# Designing a nanobody against a bacterial YcfA family protein

The target is a YcfA family protein from bacteria: MFLAKYVTLSVTEIPPVQRSGSMKVREVINRLETDGWYLARTKGSHRQFKHPDKTGTVTVSGKPNVDVPIGTLKNIWRQAQLEEE

The starting nanobody, numbered sequentially rather than by an antibody scheme: QVQLVESGGGLVQAGGSLRLSCAASGFTFSISSMGWYRQAPGKEREFVAAINWSGDSAYYADSVKGRFTISRDNAKNTVYLQMNSLKPEDTAVYYCAVSVFDDDDDYGLHLYWGQGTQVTVSS

Folding the sequences together gives this model.
Amino acid sequence: MFLAKYVTLSVTEIPPVQRSGSMKVREVINRLETDGWYLARTKGSHRQFKHPDKTGTVTVSGKPNVDVPIGTLKNIWRQAQLEEE
Amino acid sequence: QVQLVESGGGLVQAGGSLRLSCAASGFTFSISSMGWYRQAPGKEREFVAAINWSGDSAYYADSVKGRFTISRDNAKNTVYLQMNSLKPEDTAVYYCAVSVFDDDDDYGLHLYWGQGTQVTVSS
């Protein structure tokens, strides 16, 4: 029996966010928007995003070219339901 | 000036297909996520689909999954929505959209919309 080595990835599979290190605020917003989160309200640098199919909101703060600290980034992904925990 | 111009709408029978286009200018298209939204009479505007800047990742509302495909051509500054297996419930004005940061405002992020294109699906 030949061991099957061919693994076909589904074209509908969305890879998890796997960026080690930093992402810019602008990049975080682009990733949220690609998942269907849209800008619903802005108060100063606090941008609140909503999703048509997901409950809750996601808040992204800061200037567009500033790196998002890793702890903040993990919290954003959790709120957006994009990553484990 | 950000400009988004939708085209390709029309009248089509249920089960048919349409392809919408959105020509974009006035911002750096190649680094911007793009989306499609729609609004039926008497309803709020709702999300349809979004695509990331490179075109390699896309997301769809549950109501259109498997029937609609968003794509983009960064050489032509154009985003597309291929709509197949159309239903009367898809009847709406379709808008493309982009969020653009202001050049002069440290925190300004603005959501821009096109004028929209009407899609009417008859039963």
């Amino acid at each position: 029996m030949f061991l099957a080595k061919y693994v076909t990835l589904s074209v509908t599979e969305i890879p998890p966010v796997q960026r080690s290190g930093s992402m810019k605020v602008r990049e975080v917003i682009n990733r949220l928007e690609t998942d269907g989160w849209y800008l619903a309200r802005t108060k100063g640098s606090h941008r609140q995003f909503k999703h048509p199919d997901k409950t809750g909101t996601v808040t992204v703060s800061g200037k567009p070219n500033v790196d998002v600290p890793i702890g903040t980034l993990k919290n954003i992904w959790r709120q957006a339901q994009l990553e484990e925990e | 000036q950000v400009q988004l111009v939708e085209s390709g709408g029309g009248l089509v029978q249920a089960g048919g297909s349409l392809r919408l286009s959105c020509a974009a200018s006035g911002f750096t298209f190649s680094i911007s996520s793009m989306g499609w939204y729609r609004q039926a009479p008497g309803k709020e505007r709702e999300f349809v689909a979004a695509i990331n800047w490179s075109g390699d990742s896309a997301y769809y509302a549950d109501s259109v999954k498997g029937r609609f495909t968003i794509s983009r051509d960064n050489a032509k500054n154009t985003v597309y929505l291929q709509m197949n297996s159309l239903k009367p419930e898809d009847t709406a004005v379709y808008y493309c959209a982009v969020s653009v940061f202001d050049d002069d405002d440290d925190y300004g992020l603005h959501l821009y919309w096109g004028q929209g294109t009407q899609v009417t699906v008859s039963s």

All structures and effects on binding described here come from a prediction model, and none from laboratory measurement.

## 1. p.Phe101Tyr

What does one added hydroxyl do in the binder's CDR3? The replacement is predicted to impair binding. Phe101 rests against the target's Arg26, Ile29 and Pro64, whereas the tyrosine variant cannot be placed with confidence. These neighbours offer hydrocarbon surface that may suit a plain phenyl ring better than one with a polar tip.

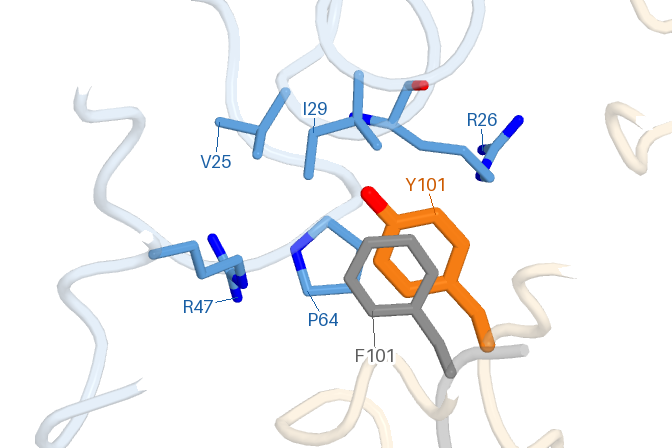
p.Phe101Tyr laid onto the earlier pose near the target's Arg26, Ile29 and Pro64, with the old side chain gray, the new one orange and target residues blue. Throughout, dashed lines are the polar contacts of just the one model drawn; the description keeps to bonds found in a majority of the models.

## 2. p.Phe101Pro

Can proline's ring stand in for phenylalanine's? This variant is a poorer predicted binder than the starting design, and its pose is uncertain. Proline probably cannot span the target's Arg26, Ile29 and Pro64 as the phenyl ring does, and it also constrains the loop's backbone.

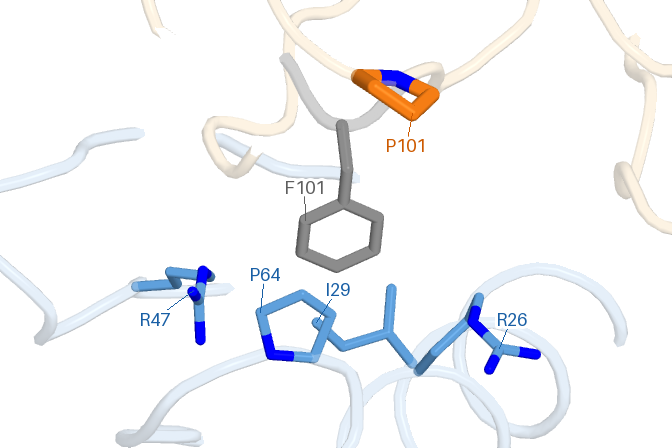
p.Phe101Pro laid onto the earlier pose, with the target's Arg26, Ile29 and Pro64.

## 3. p.Leu109Ile

Are leucine and its isomer interchangeable here in CDR3? Isoleucine comes out behind in the prediction. Leu109 nestles against the target's Ile29, Leu39 and Arg47, but no reliable complex emerges after the replacement. Both side chains are hydrophobic and similar in size, so the likely issue is shape: isoleucine branches closer to the backbone.

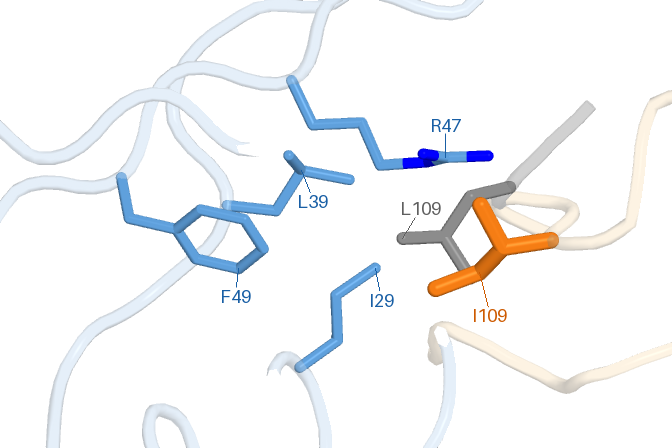
p.Leu109Ile with the target's Ile29, Leu39, Arg47 and Phe49.

## 4. p.Phe101Glu

How does a negative charge fare at binder position 101? It is predicted to be damaging, and the model finds no convincing arrangement. Glutamate could in principle pair with the target's Arg26, but it gives up the ring that also covers Ile29 and Pro64. Nonpolar packing seems to matter more here than a possible salt bridge.

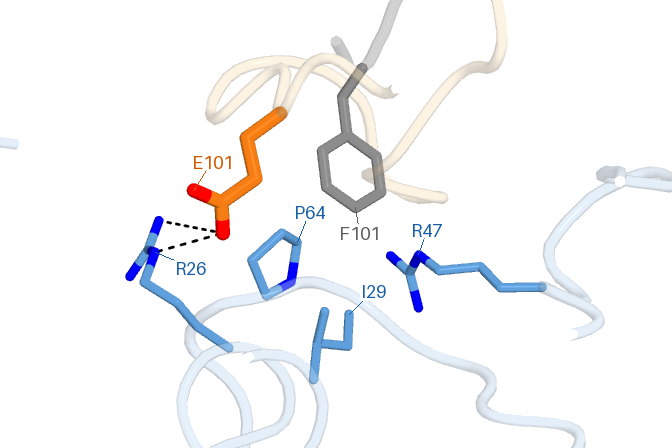
p.Phe101Glu with the target's Arg26, Ile29, Arg47 and Pro64.

## 5. p.Asn52Phe

What happens when an aromatic ring enters CDR2 at position 52? Predicted binding is impaired. Asn52 only grazes Thr34 on the target's helix, and with phenylalanine the docking becomes uncertain. A light contact need not mean spare room, and the ring may be too bulky for this spot.

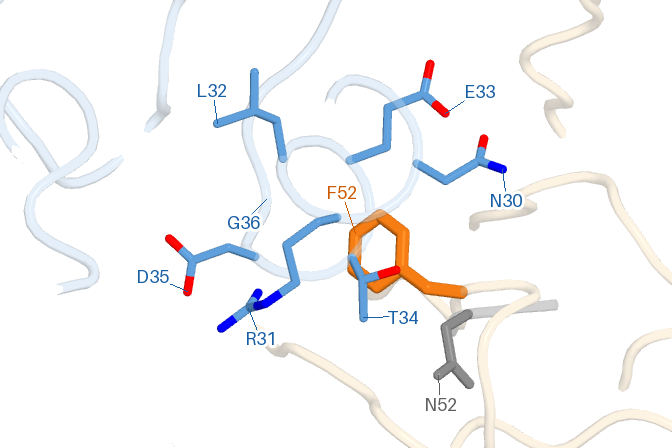
p.Asn52Phe laid onto the earlier pose, beside the target's Asn30 through Gly36.

## 6. p.Tyr59Phe

Does it matter if CDR2's Tyr59 loses its hydroxyl? The variant comes out behind in the prediction. Tyr59 lies against the target's Asp35, Gly36 and His51, while the phenylalanine version has no dependable pose. The tyrosine shows no hydrogen bond to the target, so the contacts leave this result unexplained.

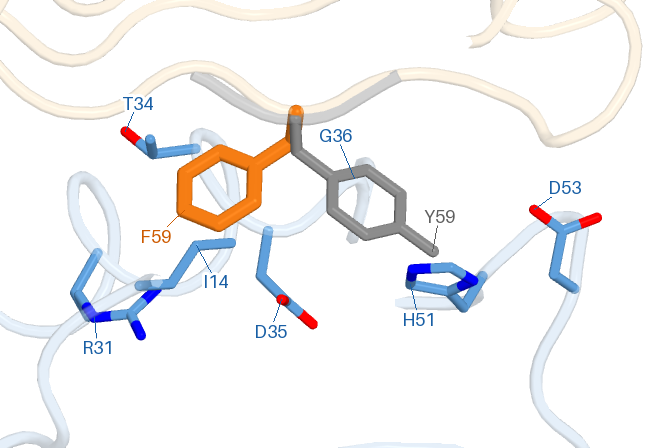
p.Tyr59Phe laid onto the earlier pose, with the target's Thr34, Asp35, Gly36 and His51.

## 7. p.Ser33Asp

What about an acid in CDR1? Aspartate makes a poorer predicted binder. The binder's Ser33 hydrogen-bonds to the backbone of the target's Asn30, and the variant cannot be positioned reliably. Aspartate is larger and would bring negative charge near the target's Glu33, either of which could be unfavorable.

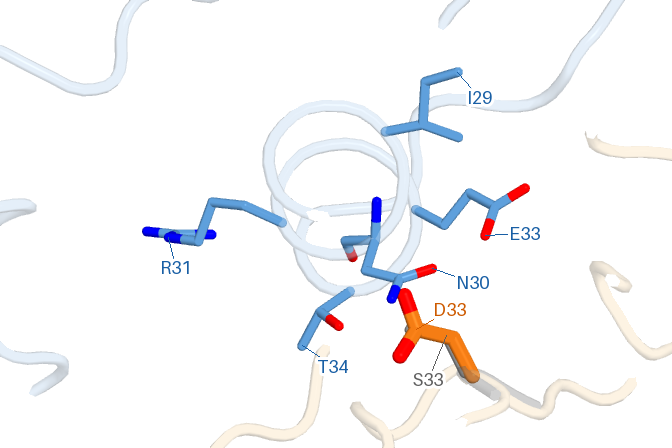
p.Ser33Asp laid onto the earlier pose, with the target's Asn30, Glu33 and Thr34.

## 8. p.Ser57Leu

How does a larger, hydrophobic side chain do at CDR2 position 57? It is predicted to be tolerated, with about the same result as before. Ser57 just brushes the target's Thr34, whereas leucine settles against it and the binder shifts. The added contact brings no clear gain, so the starting design remains the current lead.

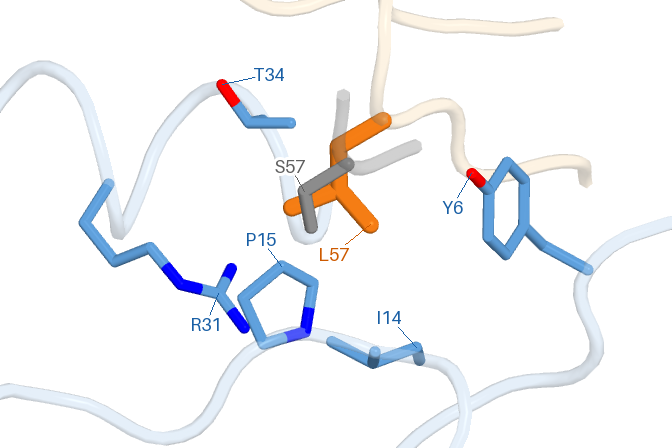
p.Ser57Leu with the target's Ile14, Pro15, Arg31 and Thr34.

## 9. p.Gly55Asp

What follows when a CDR2 glycine becomes aspartate? The replacement is predicted to improve binding, and this variant becomes the current lead. Neither residue makes a lasting contact with the target. The pose moves, however: the binder's Ser32 gains hydrogen bonds to the target's Asn30 and Glu33, and its Tyr59 now meets the target's Thr34. The benefit is presumably indirect, perhaps because replacing a flexible glycine alters the loop's preferred shape.

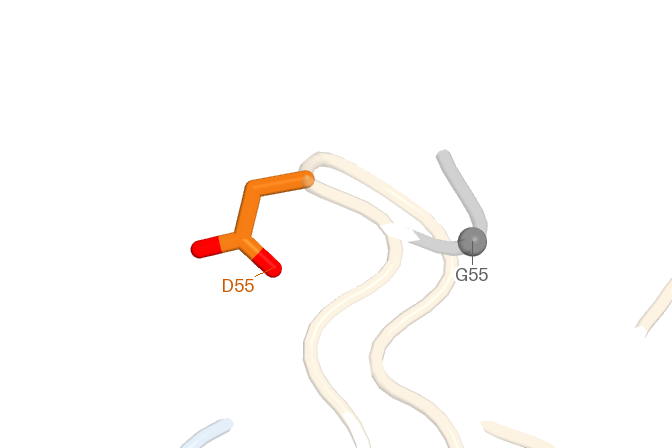
p.Gly55Asp with the old binder laid onto the new pose, and no target residue close enough to draw.

## 10. p.Tyr59Val

And if binder position 59 becomes small and branched? Valine comes out far ahead in the prediction and joins Asp55 in the current lead. Tyr59 had been lying against the target's Thr34 and Asp35, while Val59 keeps only the Thr34 contact. A compact side chain may sit more comfortably against this helix than a ring. That reading allows for the phenylalanine result, since phenylalanine keeps the bulk, although it was tried before the pose shifted.

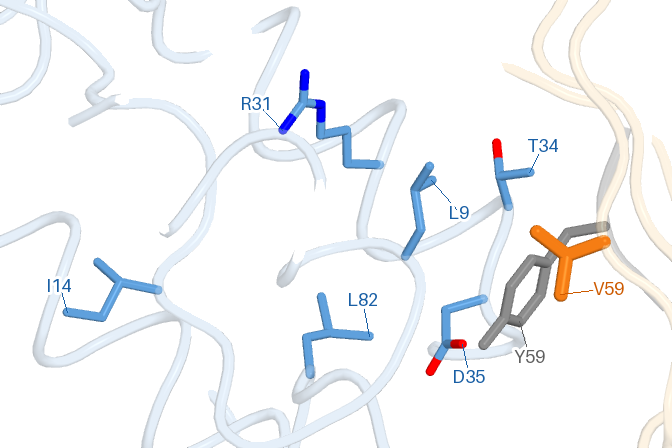
p.Tyr59Val with the target's Arg31, Thr34 and Asp35.

## 11. p.Ser32Pro

What does proline do at CDR1 position 32? It is predicted to be severely damaging. Ser32 hydrogen-bonds to the target's Asn30 through both backbone and side chain, and also to Glu33. Proline, which has neither a hydroxyl nor a backbone NH, scarcely reaches Asn30. The binder's Ser33 also loses the hydrogen bond it now makes to the target's Glu33. A new bond from the binder's Asn52 to Asn30 apparently cannot make up for this.

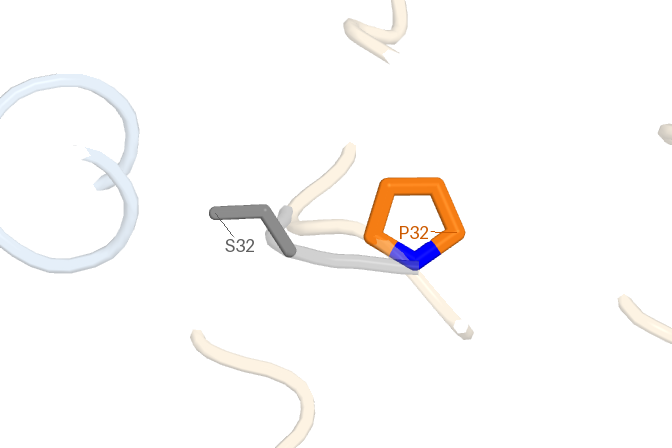
p.Ser32Pro with the old binder laid onto the new pose, and no target residue close enough to draw.

## 12. p.Ser99Thr

Does one extra methyl group matter in CDR3? The threonine variant is a much poorer predicted binder than the current lead. Ser99 hydrogen-bonds to the target's Glu33, and Thr99 keeps that bond while adding packing against the same residue. These contacts do not account for the drop, though the methyl may crowd a tight site.

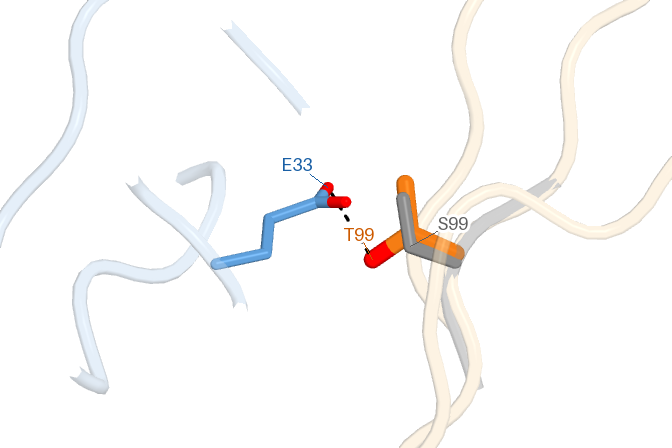
p.Ser99Thr with the target's Glu33.

## 13. p.Tyr107Asp

Can aspartate take over from CDR3's Tyr107? The replacement is predicted to impair binding greatly. Tyr107 lies across the target's loop residues Ser45, Gly62 and Lys63, and its backbone hydrogen-bonds to Arg47. With aspartate, no trustworthy pose is found. Despite the positive charges nearby, a short acid is probably no substitute for the ring's broad surface.

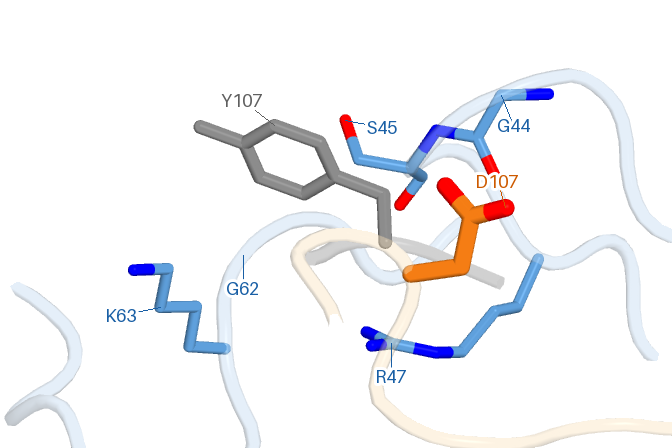
p.Tyr107Asp with the target's Ser45, Arg47, Gly62 and Lys63.

## 14. p.Ser33Ala

What if the binder's Ser33 gives up its hydroxyl? The replacement is predicted to be advantageous, and Ala33 joins Asp55 and Val59 in the current lead. A hydrogen bond to the target's Glu33 gives way to simple packing against it. Meanwhile, the binder's Asn52 gains a backbone hydrogen bond with the target's Thr34, and its Ser54 gains a hydrogen bond to Asn30. The smaller side chain may let CDR2 settle onto the helix.

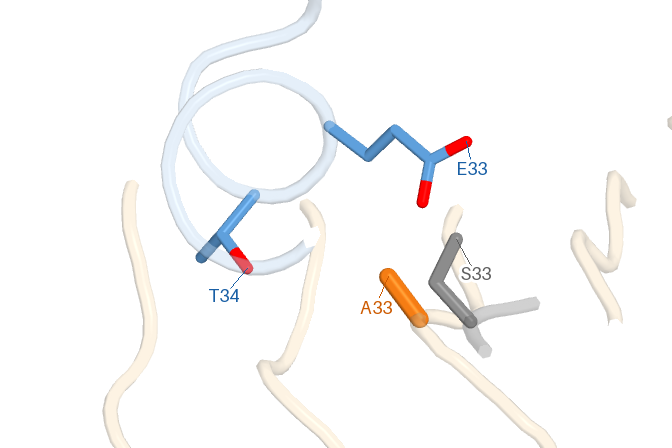
p.Ser33Ala with the target's Glu33 and Thr34.

## 15. p.Ser99Lys

How does a positive charge fare at binder position 99? Lysine comes out far behind in the prediction. A salt bridge might seem a natural successor to serine's hydrogen bond with the target's Glu33, yet the model cannot settle on a complex. Together with threonine, this suggests that there is little room for anything larger than serine.

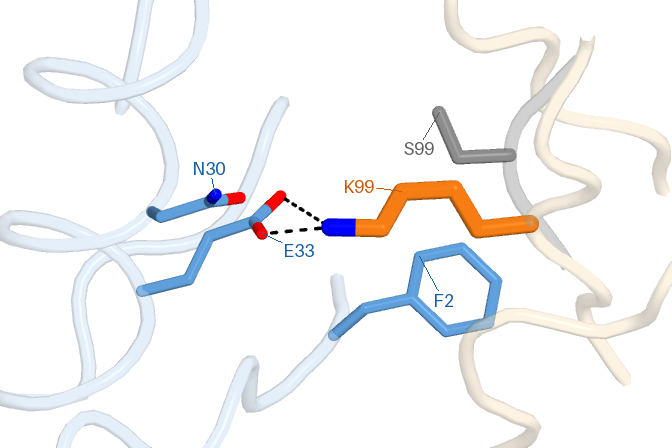
p.Ser99Lys with the target's Phe2, Asn30 and Glu33.

## 16. p.Ala33Tyr

What does a large aromatic residue do at binder position 33? It is predicted to impair binding sharply. Tyrosine keeps alanine's contact with the target's Glu33 and also reaches Tyr38, but the pose shifts. The binder's framework residues Tyr37 and Phe47 gain contact with Tyr38, and Phe47 also meets the target's Pro52. In exchange, Tyr37 loses its contact with Pro52 and its hydrogen bond to the backbone of the target's Gly36, while the binder's Ser32 loses its backbone bond with Asn30. The ring seems to push the binder out of a better fit.

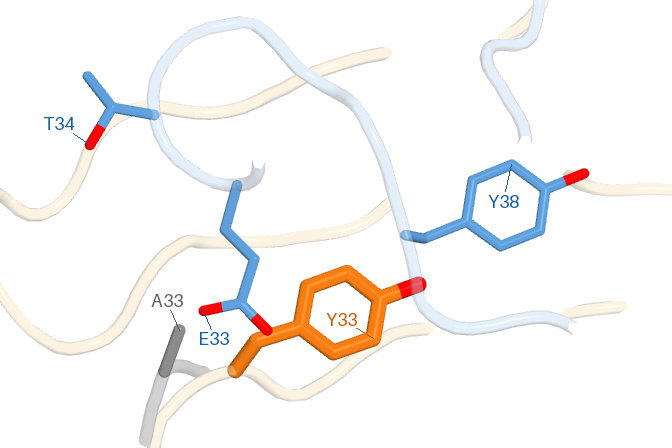
p.Ala33Tyr with the target's Glu33, Thr34 and Tyr38.

## 17. p.Ile51Thr

Can a smaller, more polar residue replace CDR2's Ile51? This variant is a far poorer predicted binder. Both residues only skim the target's Thr34, but the binder's Ser54 loses its hydrogen bond to the target's Asn30. Isoleucine may support the loop from within the nanobody, holding its neighbours in position.

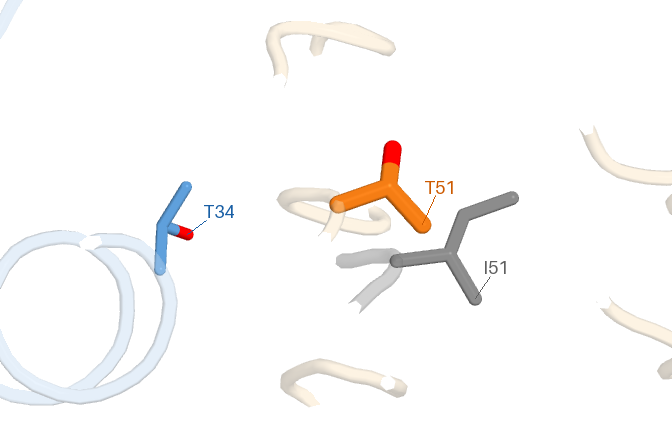
p.Ile51Thr with the target's Thr34.

## 18. p.Phe101Val

Will a compact hydrophobic residue serve at binder position 101? Valine is predicted to be highly damaging, leaving the pose in doubt. It is nonpolar but probably too short to cover the target's Arg26, Ile29 and Pro64. Taken with tyrosine, proline and glutamate, it suggests that the site needs both the size and the nonpolar character of phenylalanine.

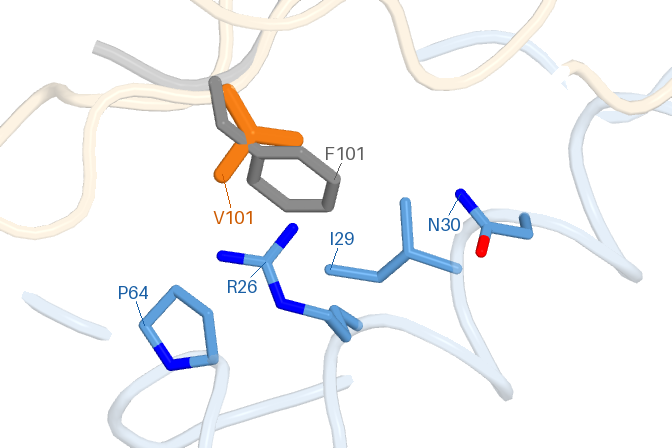
p.Phe101Val laid onto the earlier pose, with the target's Arg26, Ile29, Asn30 and Pro64.

## What this target wants from a binder

The best design carries p.Ser33Ala, p.Gly55Asp and p.Tyr59Val. It is a far better predicted binder than the start, and its interface is modelled with confidence.

Its sequence is: QVQLVESGGGLVQAGGSLRLSCAASGFTFSISAMGWYRQAPGKEREFVAAINWSDDSAVYADSVKGRFTISRDNAKNTVYLQMNSLKPEDTAVYYCAVSVFDDDDDYGLHLYWGQGTQVTVSS

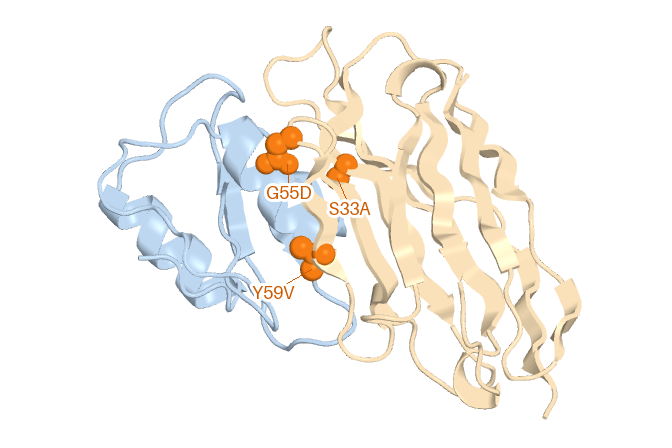
The final complex, with the target pale blue, the binder pale orange and the side chains that differ from the start as orange spheres.

The predictions favor a CDR3 with large side chains of particular shapes: Phe101 on the target's Arg26, Ile29 and Pro64, Tyr107 on Ser45, Gly62 and Lys63, and Leu109 on Ile29, Leu39, Arg47 and Phe49. Other modelled contacts go untested, including the salt bridge from the binder's Asp106 to the target's Lys63, and the packing of binder residues Tyr37, Phe47, Leu111 and Trp113 around the target's Gly36 and Tyr38.

Against the helix bearing the target's Asn30, Glu33 and Thr34, the predictions favor small side chains. On the binder, that means serines at 32 and 99 for hydrogen bonding, alanine at 33 and valine at 59 for close packing, and asparagine rather than phenylalanine at 52. Ile51 and Asp55 seem to help indirectly, through the shape of CDR2.

The predictions disfavor extra bulk at binder positions 33, 52 and 99, proline at 32, and trading the CDR3 rings for acids, however inviting a nearby charge looks. They also argue against assuming that a conservative replacement is safe, since tyrosine at 101, isoleucine at 109 and threonine at 99 all come out behind.